Mutations in an antibody Fv modelled against a bacterial SUI1 domain-containing protein

Target, a bacterial SUI1 domain-containing protein: MRQESYKKQVPQGTQVYSTDPDPLPPPAAPDPGPPPKQQTARIWRDSKRRKGKTVTVIGGLQHDPATFEELLKTLKKSLGAGGTFKDGEIEIQGDHREAISAFFLKLGYKVKAVGG

Starting Fv, with VH and VL each numbered sequentially: VH: QVQLVQSGAEVKKPGASVKVSCKASGYTFGFLDIHWVRQAPGQGLEWMGTIGMIYGDTNYAQKFQGRVSMTRDTSTSTVYMELSSLRYEDTAVYYCARDMLSKSDSDDLYLVGGLEYWGQGTLVTVSS VL: QSVLTQPASVSGSPGQSITISCTGTSSNIGSRNRVSWYQQHPGKAPKLMIYEVSRRPSGVSSRFSGSKSGNTASLTISGLQAEDEADYYCFSFINLTTGVFGGGTKLTVL

Folding the sequences together gives this model.
Amino acid sequence: MRQESYKKQVPQGTQVYSTDPDPLPPPAAPDPGPPPKQQTARIWRDSKRRKGKTVTVIGGLQHDPATFEELLKTLKKSLGAGGTFKDGEIEIQGDHREAISAFFLKLGYKVKAVGG
Amino acid sequence: QVQLVQSGAEVKKPGASVKVSCKASGYTFGFLDIHWVRQAPGQGLEWMGTIGMIYGDTNYAQKFQGRVSMTRDTSTSTVYMELSSLRYEDTAVYYCARDMLSKSDSDDLYLVGGLEYWGQGTLVTVSS
Amino acid sequence: QSVLTQPASVSGSPGQSITISCTGTSSNIGSRNRVSWYQQHPGKAPKLMIYEVSRRPSGVSSRFSGSKSGNTASLTISGLQAEDEADYYCFSFINLTTGVFGGGTKLTVL
Repeated sequence: MRQESYKKQVPQGTQVYSTDPDPLPPPAAPDPGPPPKQQTARIWRDSKRRKGKTVTVIGGLQHDPATFEELLKTLKKSLGAGGTFKDGEIEIQGDHREAISAFFLKLGYKVKAVGG
Repeated sequence: QVQLVQSGAEVKKPGASVKVSCKASGYTFGFLDIHWVRQAPGQGLEWMGTIGMIYGDTNYAQKFQGRVSMTRDTSTSTVYMELSSLRYEDTAVYYCARDMLSKSDSDDLYLVGGLEYWGQGTLVTVSS
Repeated sequence: QSVLTQPASVSGSPGQSITISCTGTSSNIGSRNRVSWYQQHPGKAPKLMIYEVSRRPSGVSSRFSGSKSGNTASLTISGLQAEDEADYYCFSFINLTTGVFGGGTKLTVL
């Protein structure tokens, strides 16, 4: 289905998230998983896993560990919040569902709210 | 509650610059775009540009390219719009407004570009 | 460059329905889902009434509805009330990052 919603091109150095056509990537690069537009980030709030403290959880992504580390680093810096990657999910301290959803949307991911 | 609170009215001479601030509260700052819109007395709304929150990237209406600069300070949750080389026709109320996130019936999320929250406006008067 | 054309004024009597048009091109209205409508009372900031062509934000009366046919978006206000007297603006993105407002329509309630 073609998405008609606003989509903003987000600069991130020279390559990864541009909507402009680029030369084909070099062969033999490690496969970081599907590109963002082929993935859906599932995002929810959880109060049970951190002694009742609220966290925002991001799941449903398929990336290599280096890519998850970069996403986690960027989110922690941008939000000024603690976070970790555990069991295939990124956890960020606090309720940041709106901000994190916007972040992944701007990187080109599909995003689905879980649990309202 | 989401709020955008702007700096107070300014009086400037032609050729000067003005810097209007817009302080955000009630949400996690730094992820949803801020737009600037102005309105000259008795006239309609005029879109000036956006500042993207994650990387600070800007997009300006062609009319203002070269005279407008939009910046942000994430530590104070504040965005700024600076307009230089002011002319009499720059007399207007200047508004900041935040973009919105929408959810479909199937819980898919997307950016839709509606201006959901507005600042109170800042009157800038350019007079000799 | 695209221009969104609105009538300068429309009027109606209390209880009636009125429609305000916003006409553009296929590139800024016809093929776009990111059309929104704003109400502005004198001396006040604009208020979002309709987004994504036909959706209402929380707190906006169901008397306000939006639609699109071809290159024309429409705002319809049913059950017209005195407080609906205001200026109304359509807005659309003409590309991924550039927005444009229509010229505005003054609604008078007689």

Nothing was measured: all structures and effects on binding are computed predictions.

Trial 1. The starting design, the first parent, receives VH D33L, D57E and D107E. D33 forms a salt bridge with target K106, D57 has no stable contact, and D107 lies against target A113, hydrogen-bonded backbone to backbone. The variant is predicted to bind far worse, with no reliable pose. Leucine cannot keep the salt bridge, a plausible but unisolated cause.

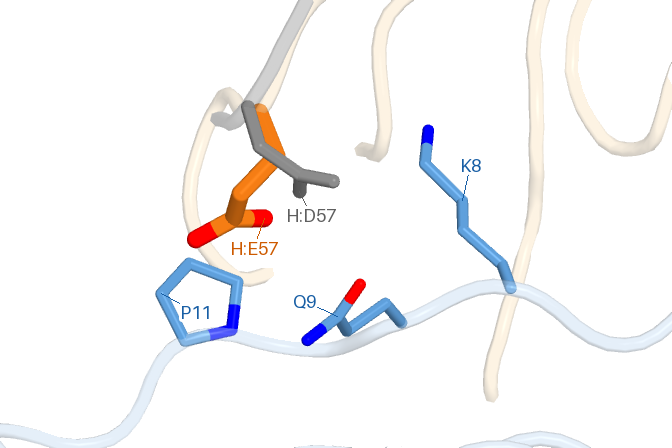
VH D57E on the parent's pose near target K8, Q9 and P11, with the old side chain gray, the new orange and target residues blue. Dashes in these pictures mark polar contacts in a single prediction; the description keeps to bonds found in a majority of the models.

Trial 2. VH F31W and D57E are combined with VL S31D. F31 rests against target S78, L79, A99 and F103, D57 has no lasting contact, and S31 grazes target E4. With these in place, the binder is expected to underperform the parent badly. Its placement is uncertain. Tryptophan may be too bulky for the patch, or the added aspartate may repel E4.

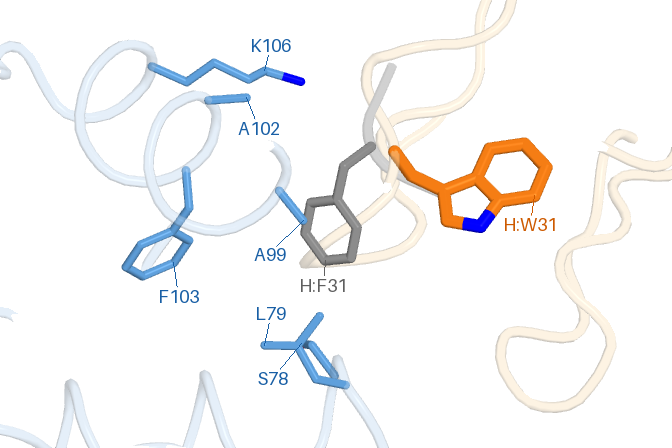
VH F31W with target S78, L79, A99 and F103.

Trial 3. The mutations are VH Y55P, L111S and V112I. Y55 brushes target L107, L111 packs against target L105 and K106, and V112 makes no stable contact. Here the mutations raise predicted binding, and the variant becomes the parent. It adopts a different pose, in which P55 has no steady partner, S111 only skims L105, and I112 packs against it. The larger isoleucine may take over covering this hydrophobic helix residue, though the credit cannot be divided.

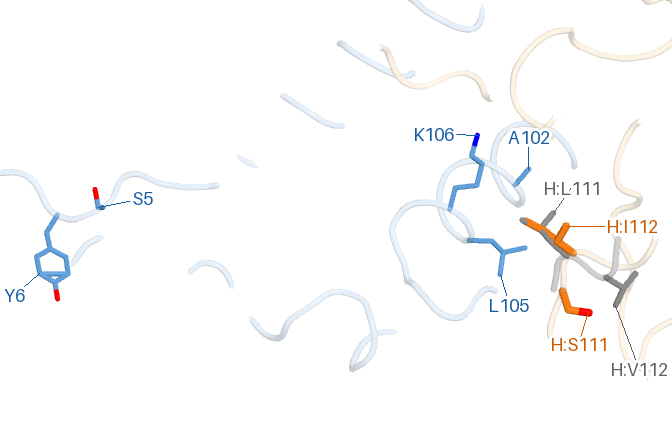
VH L111S and V112I with target A102, L105 and K106.

Trial 4. VH D107N and I112S alter CDR-H3, where D107 now grazes target K112 and I112 covers target L105. Predicted affinity falls steeply, and no dependable pose emerges. A small polar serine probably cannot replace isoleucine against a leucine.

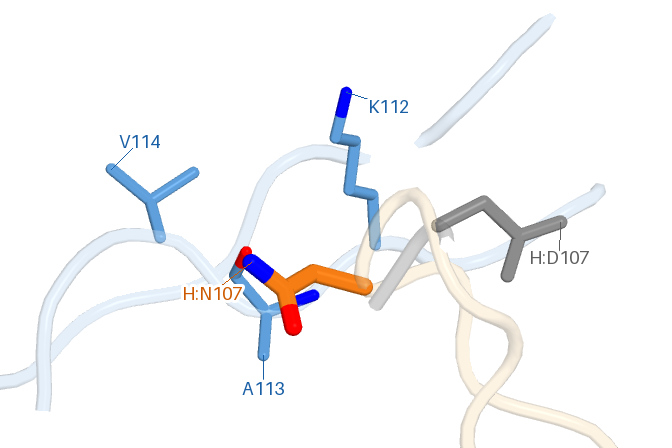
VH D107N on the parent's pose, with target K112, A113 and V114.

Trial 5. VH F31L is paired with S111R. In this parent F31 packs against target A99, and S111 lightly touches target L105. The variant is predicted to bind worse. The pose shifts, leaving L31 and R111 with only faint contact to those partners. VH L32 gains packing and VH R98 a salt bridge, both with target E98, but these apparently do not make up for the looser fit at position 31.

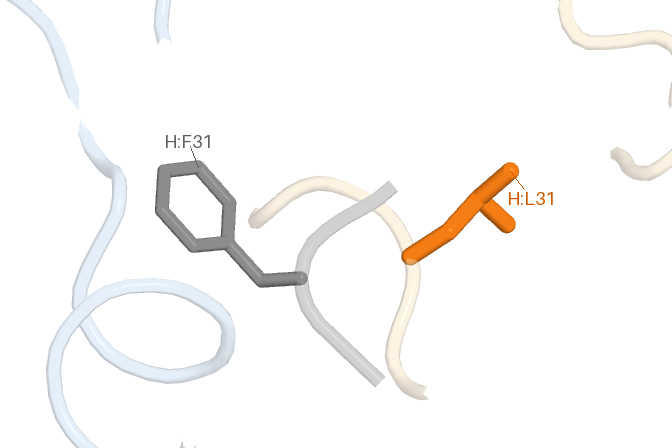
VH F31L, with the parent laid onto the variant's pose and no target residue near enough to draw.

Trial 6. VH P55L, S111G and I112L are introduced together. P55 has no stable contact, while S111 skims target L105 and I112 packs against it. The binder is modelled to fall far short of the parent and has no trustworthy pose. Glycine may loosen CDR-H3, and leucine's different branching may fit L105 less well.

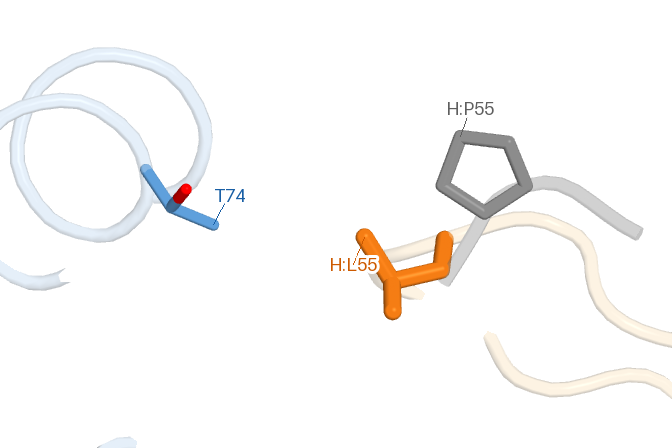
VH P55L on the parent's pose, near target T74.

Trial 7. VH D108Y and Y110R change residues that pair with a target strand. D108 packs against target K112 and shares a backbone hydrogen bond with A113. Y110 bonds likewise to target V111 and lies across S101, V111, K112 and A113. Here computed binding drops sharply, with no settled pose. Arginine is probably a poor substitute for the ring, especially beside a lysine, and tyrosine may crowd position 108.

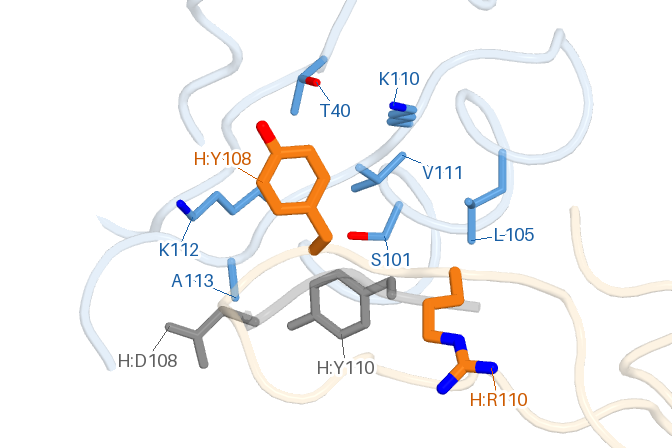
VH D108Y and Y110R on the parent's pose, with target S101, V111, K112 and A113.

Trial 8. VH D107T and D108S remove neighbouring acids. D107 grazes target K112, while D108 packs against it and bonds to the backbone of target A113. Predicted affinity goes up, and both mutations are carried forward. T107 remains marginal, whereas S108 keeps its predecessor's contacts and adds packing against A113. A compact side chain may let the backbones sit together more snugly.

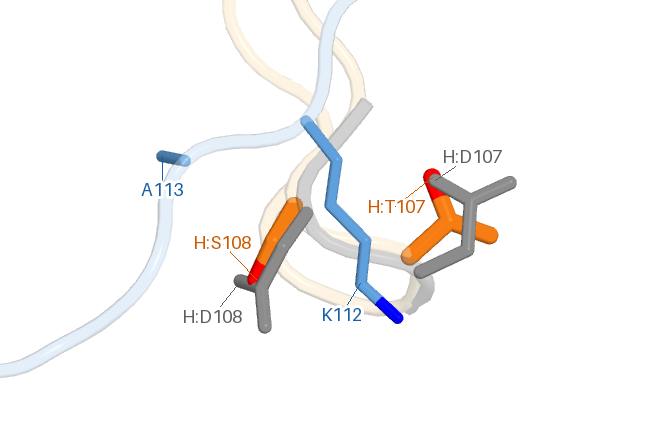
VH D107T and D108S with target K112 and A113.

Trial 9. VH F29I and F31Y alter CDR-H1. F29 has no stable target contact, and F31 again lies against target S78, L79, A99 and F103. The variant is expected to bind much more weakly and cannot be placed reliably. The added hydroxyl may not suit this largely nonpolar patch, or F29 may be needed to support the loop.

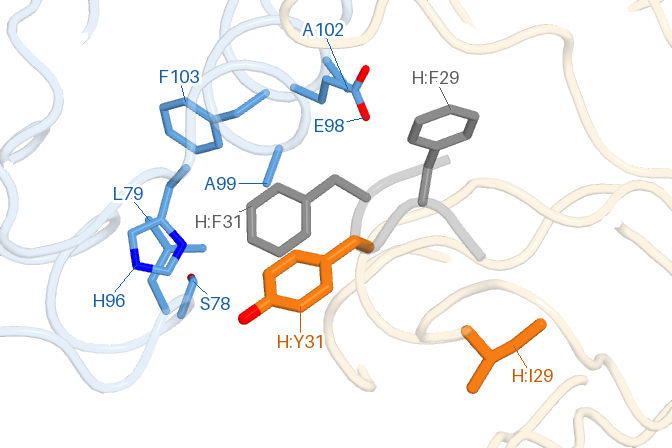
VH F29I and F31Y on the parent's pose, with target S78, L79, A99 and F103.

Trial 10. VH F29R is combined with S111V. F29 has no steady partner, and S111 brushes target L105. With these in place, the binder is predicted to underperform the parent. R29 packs against target E98 and A99 and forms a salt bridge with E98, while V111 still only brushes L105. The pose shifts: VH F31 gains target A102, but VH D33 and I54 lose their packing against target K106 and F103, respectively. Those losses seem to outweigh the new salt bridge.

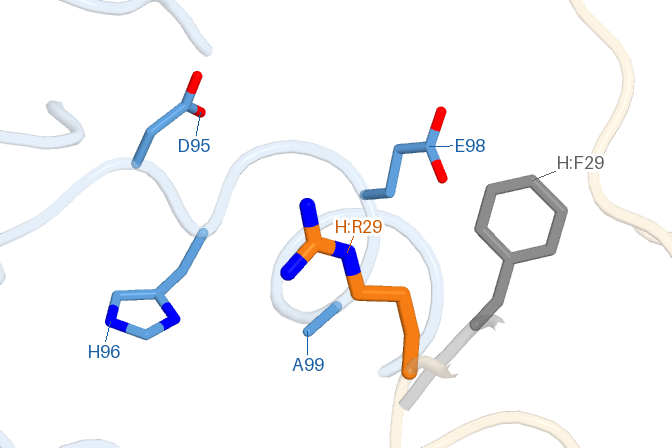
VH F29R with target D95, H96, E98 and A99.

Trial 11. VH S108D accompanies VL N95L. S108 packs against target K112 and A113 and bonds to the A113 backbone, while N95 grazes target R2. Here the mutations lower predicted binding. D108 keeps the hydrogen bond and the K112 contact but loses the A113 packing, L95 has no stable contact, and VH D33 stops packing against target K106. This fits a preference for serine at 108, although the VL mutation may contribute.

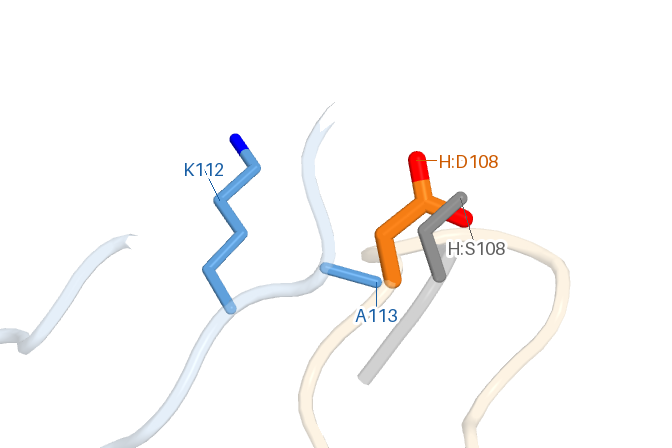
VH S108D with target K112 and A113.

Trial 12. The mutations are VH Y110G and I112F. Y110 covers target S101, V111 and A113 and bonds to the V111 backbone, and I112 packs against target L105. Predicted affinity goes far down, leaving no credible pose. Glycine removes the ring that spans helix and strand, and phenylalanine may be too large at 112.

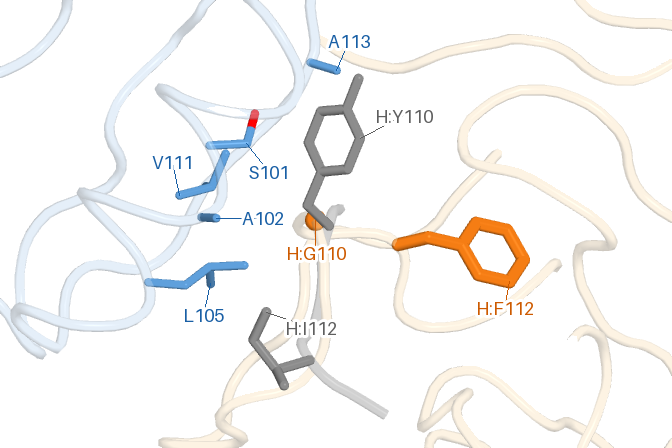
VH Y110G and I112F with target S101, L105, V111 and A113.

Trial 13. VH D33T is paired with T107E. D33 packs against target K106 and forms a salt bridge with it, while T107 skims target K112. The variant is modelled to bind far worse, without a reliable pose. As in trial 1, the acid at 33 is lost and glutamate appears at 107. The broken salt bridge is the likelier cause, but the two are never separated.

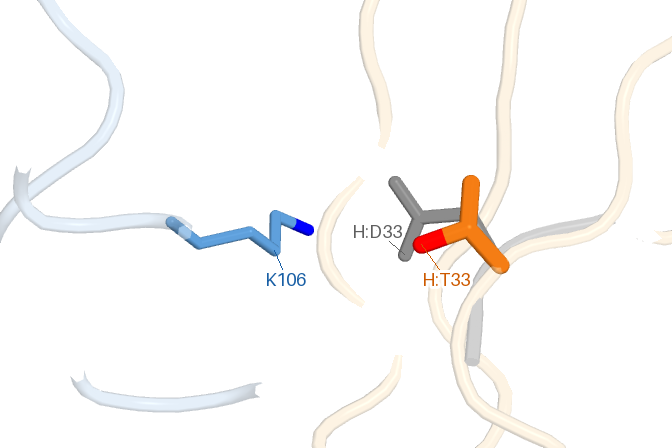
VH D33T on the parent's pose, with target K106.

Trial 14. VH L101N and L109G replace CDR-H3 leucines that lie against target E98 and K112, respectively. The binder is expected to trail the parent by a wide margin, and its position is unresolved. The leucines probably cover the nonpolar stems of these charged side chains, which asparagine and glycine would do poorly.

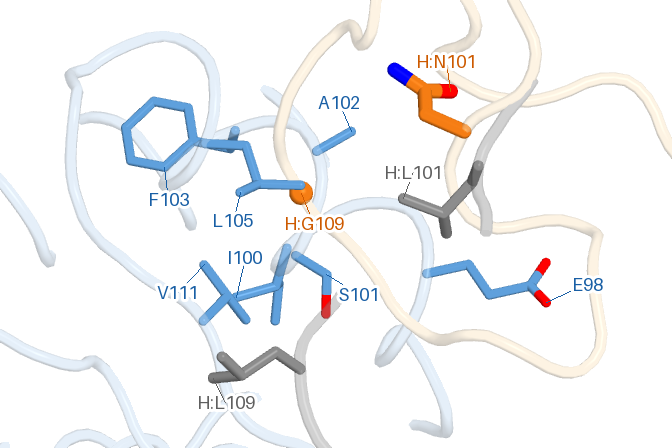
VH L101N and L109G on the parent's pose, with target E98, S101, L105 and V111.

Trial 15. VH F29L is combined with Y110R. F29 lacks a stable contact, whereas Y110 packs against target S101, V111 and A113 and pairs with the V111 backbone. Here computed binding falls heavily, with no dependable pose. Y110R also appears in trial 7, which points to the lost ring, though F29L may share the blame.

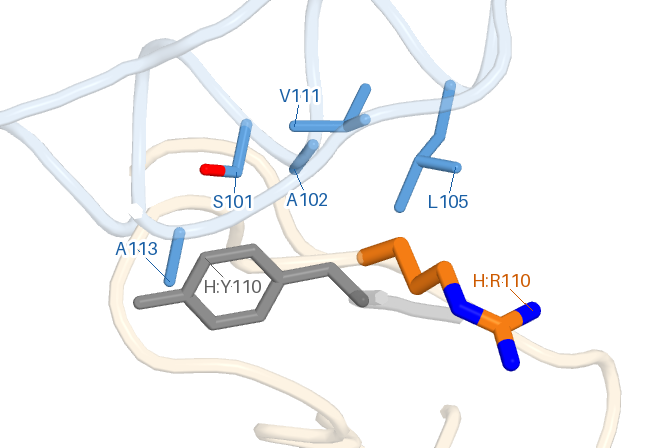
VH Y110R on the parent's pose, with target S101, V111 and A113.

Trial 16. VH F29M and S108T join VL T97I. F29 has no lasting contact, S108 sits against target K112 and A113 with a backbone bond to the latter, and T97 grazes target S5. Predicted affinity drops steeply, and no pose is well supported. The contacts do not single out a cause, though threonine's branch may crowd the strand pairing, or the loss of F29 may unsettle CDR-H1.

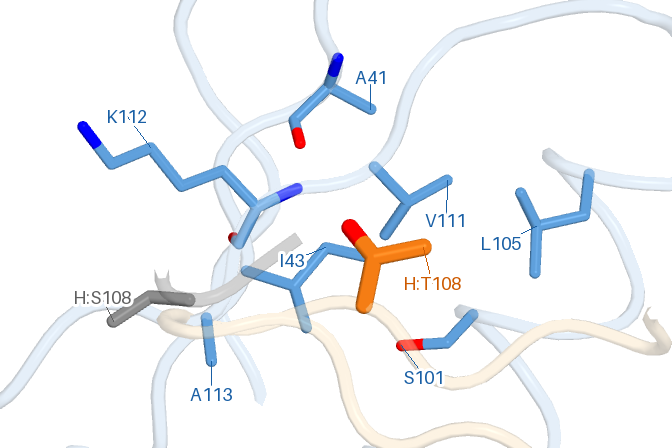
VH S108T on the parent's pose, with target V111, K112 and A113.

Trial 17. VH P55L and D99E change residues with no stable target contact. The variant is predicted to bind better and becomes the parent. In a shifted pose, L55 packs against target L107 and E99 forms a salt bridge with target K106. VH I54 also gains packing against K106, and VH Y110 against target K112. Glutamate's extra length probably brings its charge within reach, while leucine supplies a hydrophobic partner for L107. P55L also appears in trial 6, suggesting that the loss there arose from its companion mutations.

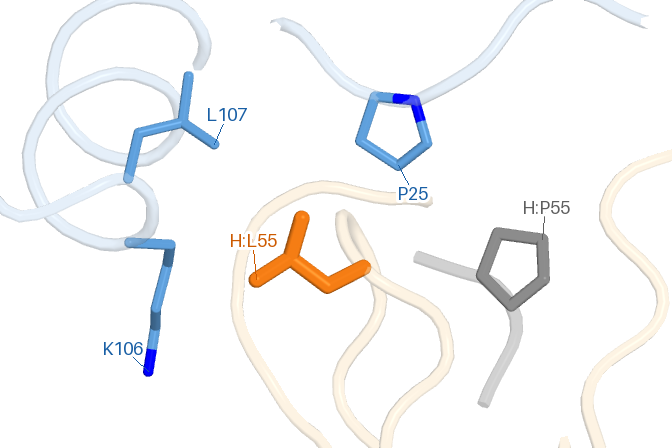
VH P55L, with the parent laid onto the variant's pose, near target P25, K106 and L107.

The trial 17 variant is the best overall, with a confidently modelled interface and far better predicted binding than the start. It carries VH Y55L, D99E, D107T, D108S, L111S and V112I.

Final Fv: VH: QVQLVQSGAEVKKPGASVKVSCKASGYTFGFLDIHWVRQAPGQGLEWMGTIGMILGDTNYAQKFQGRVSMTRDTSTSTVYMELSSLRYEDTAVYYCAREMLSKSDSTSLYSIGGLEYWGQGTLVTVSS VL: QSVLTQPASVSGSPGQSITISCTGTSSNIGSRNRVSWYQQHPGKAPKLMIYEVSRRPSGVSSRFSGSKSGNTASLTISGLQAEDEADYYCFSFINLTTGVFGGGTKLTVL

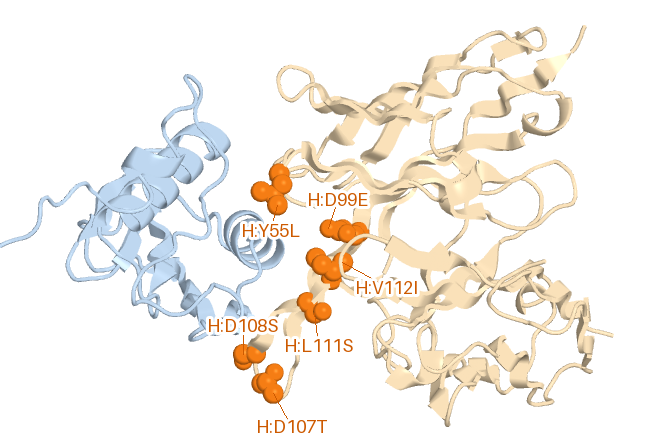
The final complex, with the target pale blue, the binder pale orange and side chains that differ from the start as orange spheres.

The predictions favor a binder that covers the target's helical face from E98 to L107 and pairs with the adjacent strand from V111 to A113. Target K106 is best met by acids, VH D33 and E99, with VH I54, VH I112 and VL L96 packed against it. The surrounding surface suits hydrophobic side chains of particular shapes: phenylalanine at VH 31 for target S78, L79, A99 and F103, isoleucine at VH 112 for L105, and leucines at VH 55 and 101 for L107 and E98. Along the strand, the models prefer a small serine at VH 108 and a tyrosine at VH 110, each bonded backbone to backbone, with VH L109 between them against target K112.

The predictions argue against removing the acid at VH 33, substituting F31, Y110 or I112, enlarging S108, or putting glycine into this stretch of CDR-H3. Replacing VH F29 or S111 also accompanies a predicted loss each time, although neither has much direct contact, and gaining a salt bridge to target E98 does not make up for packing lost elsewhere. Every trial combines mutations, so these preferences for individual positions remain inferences.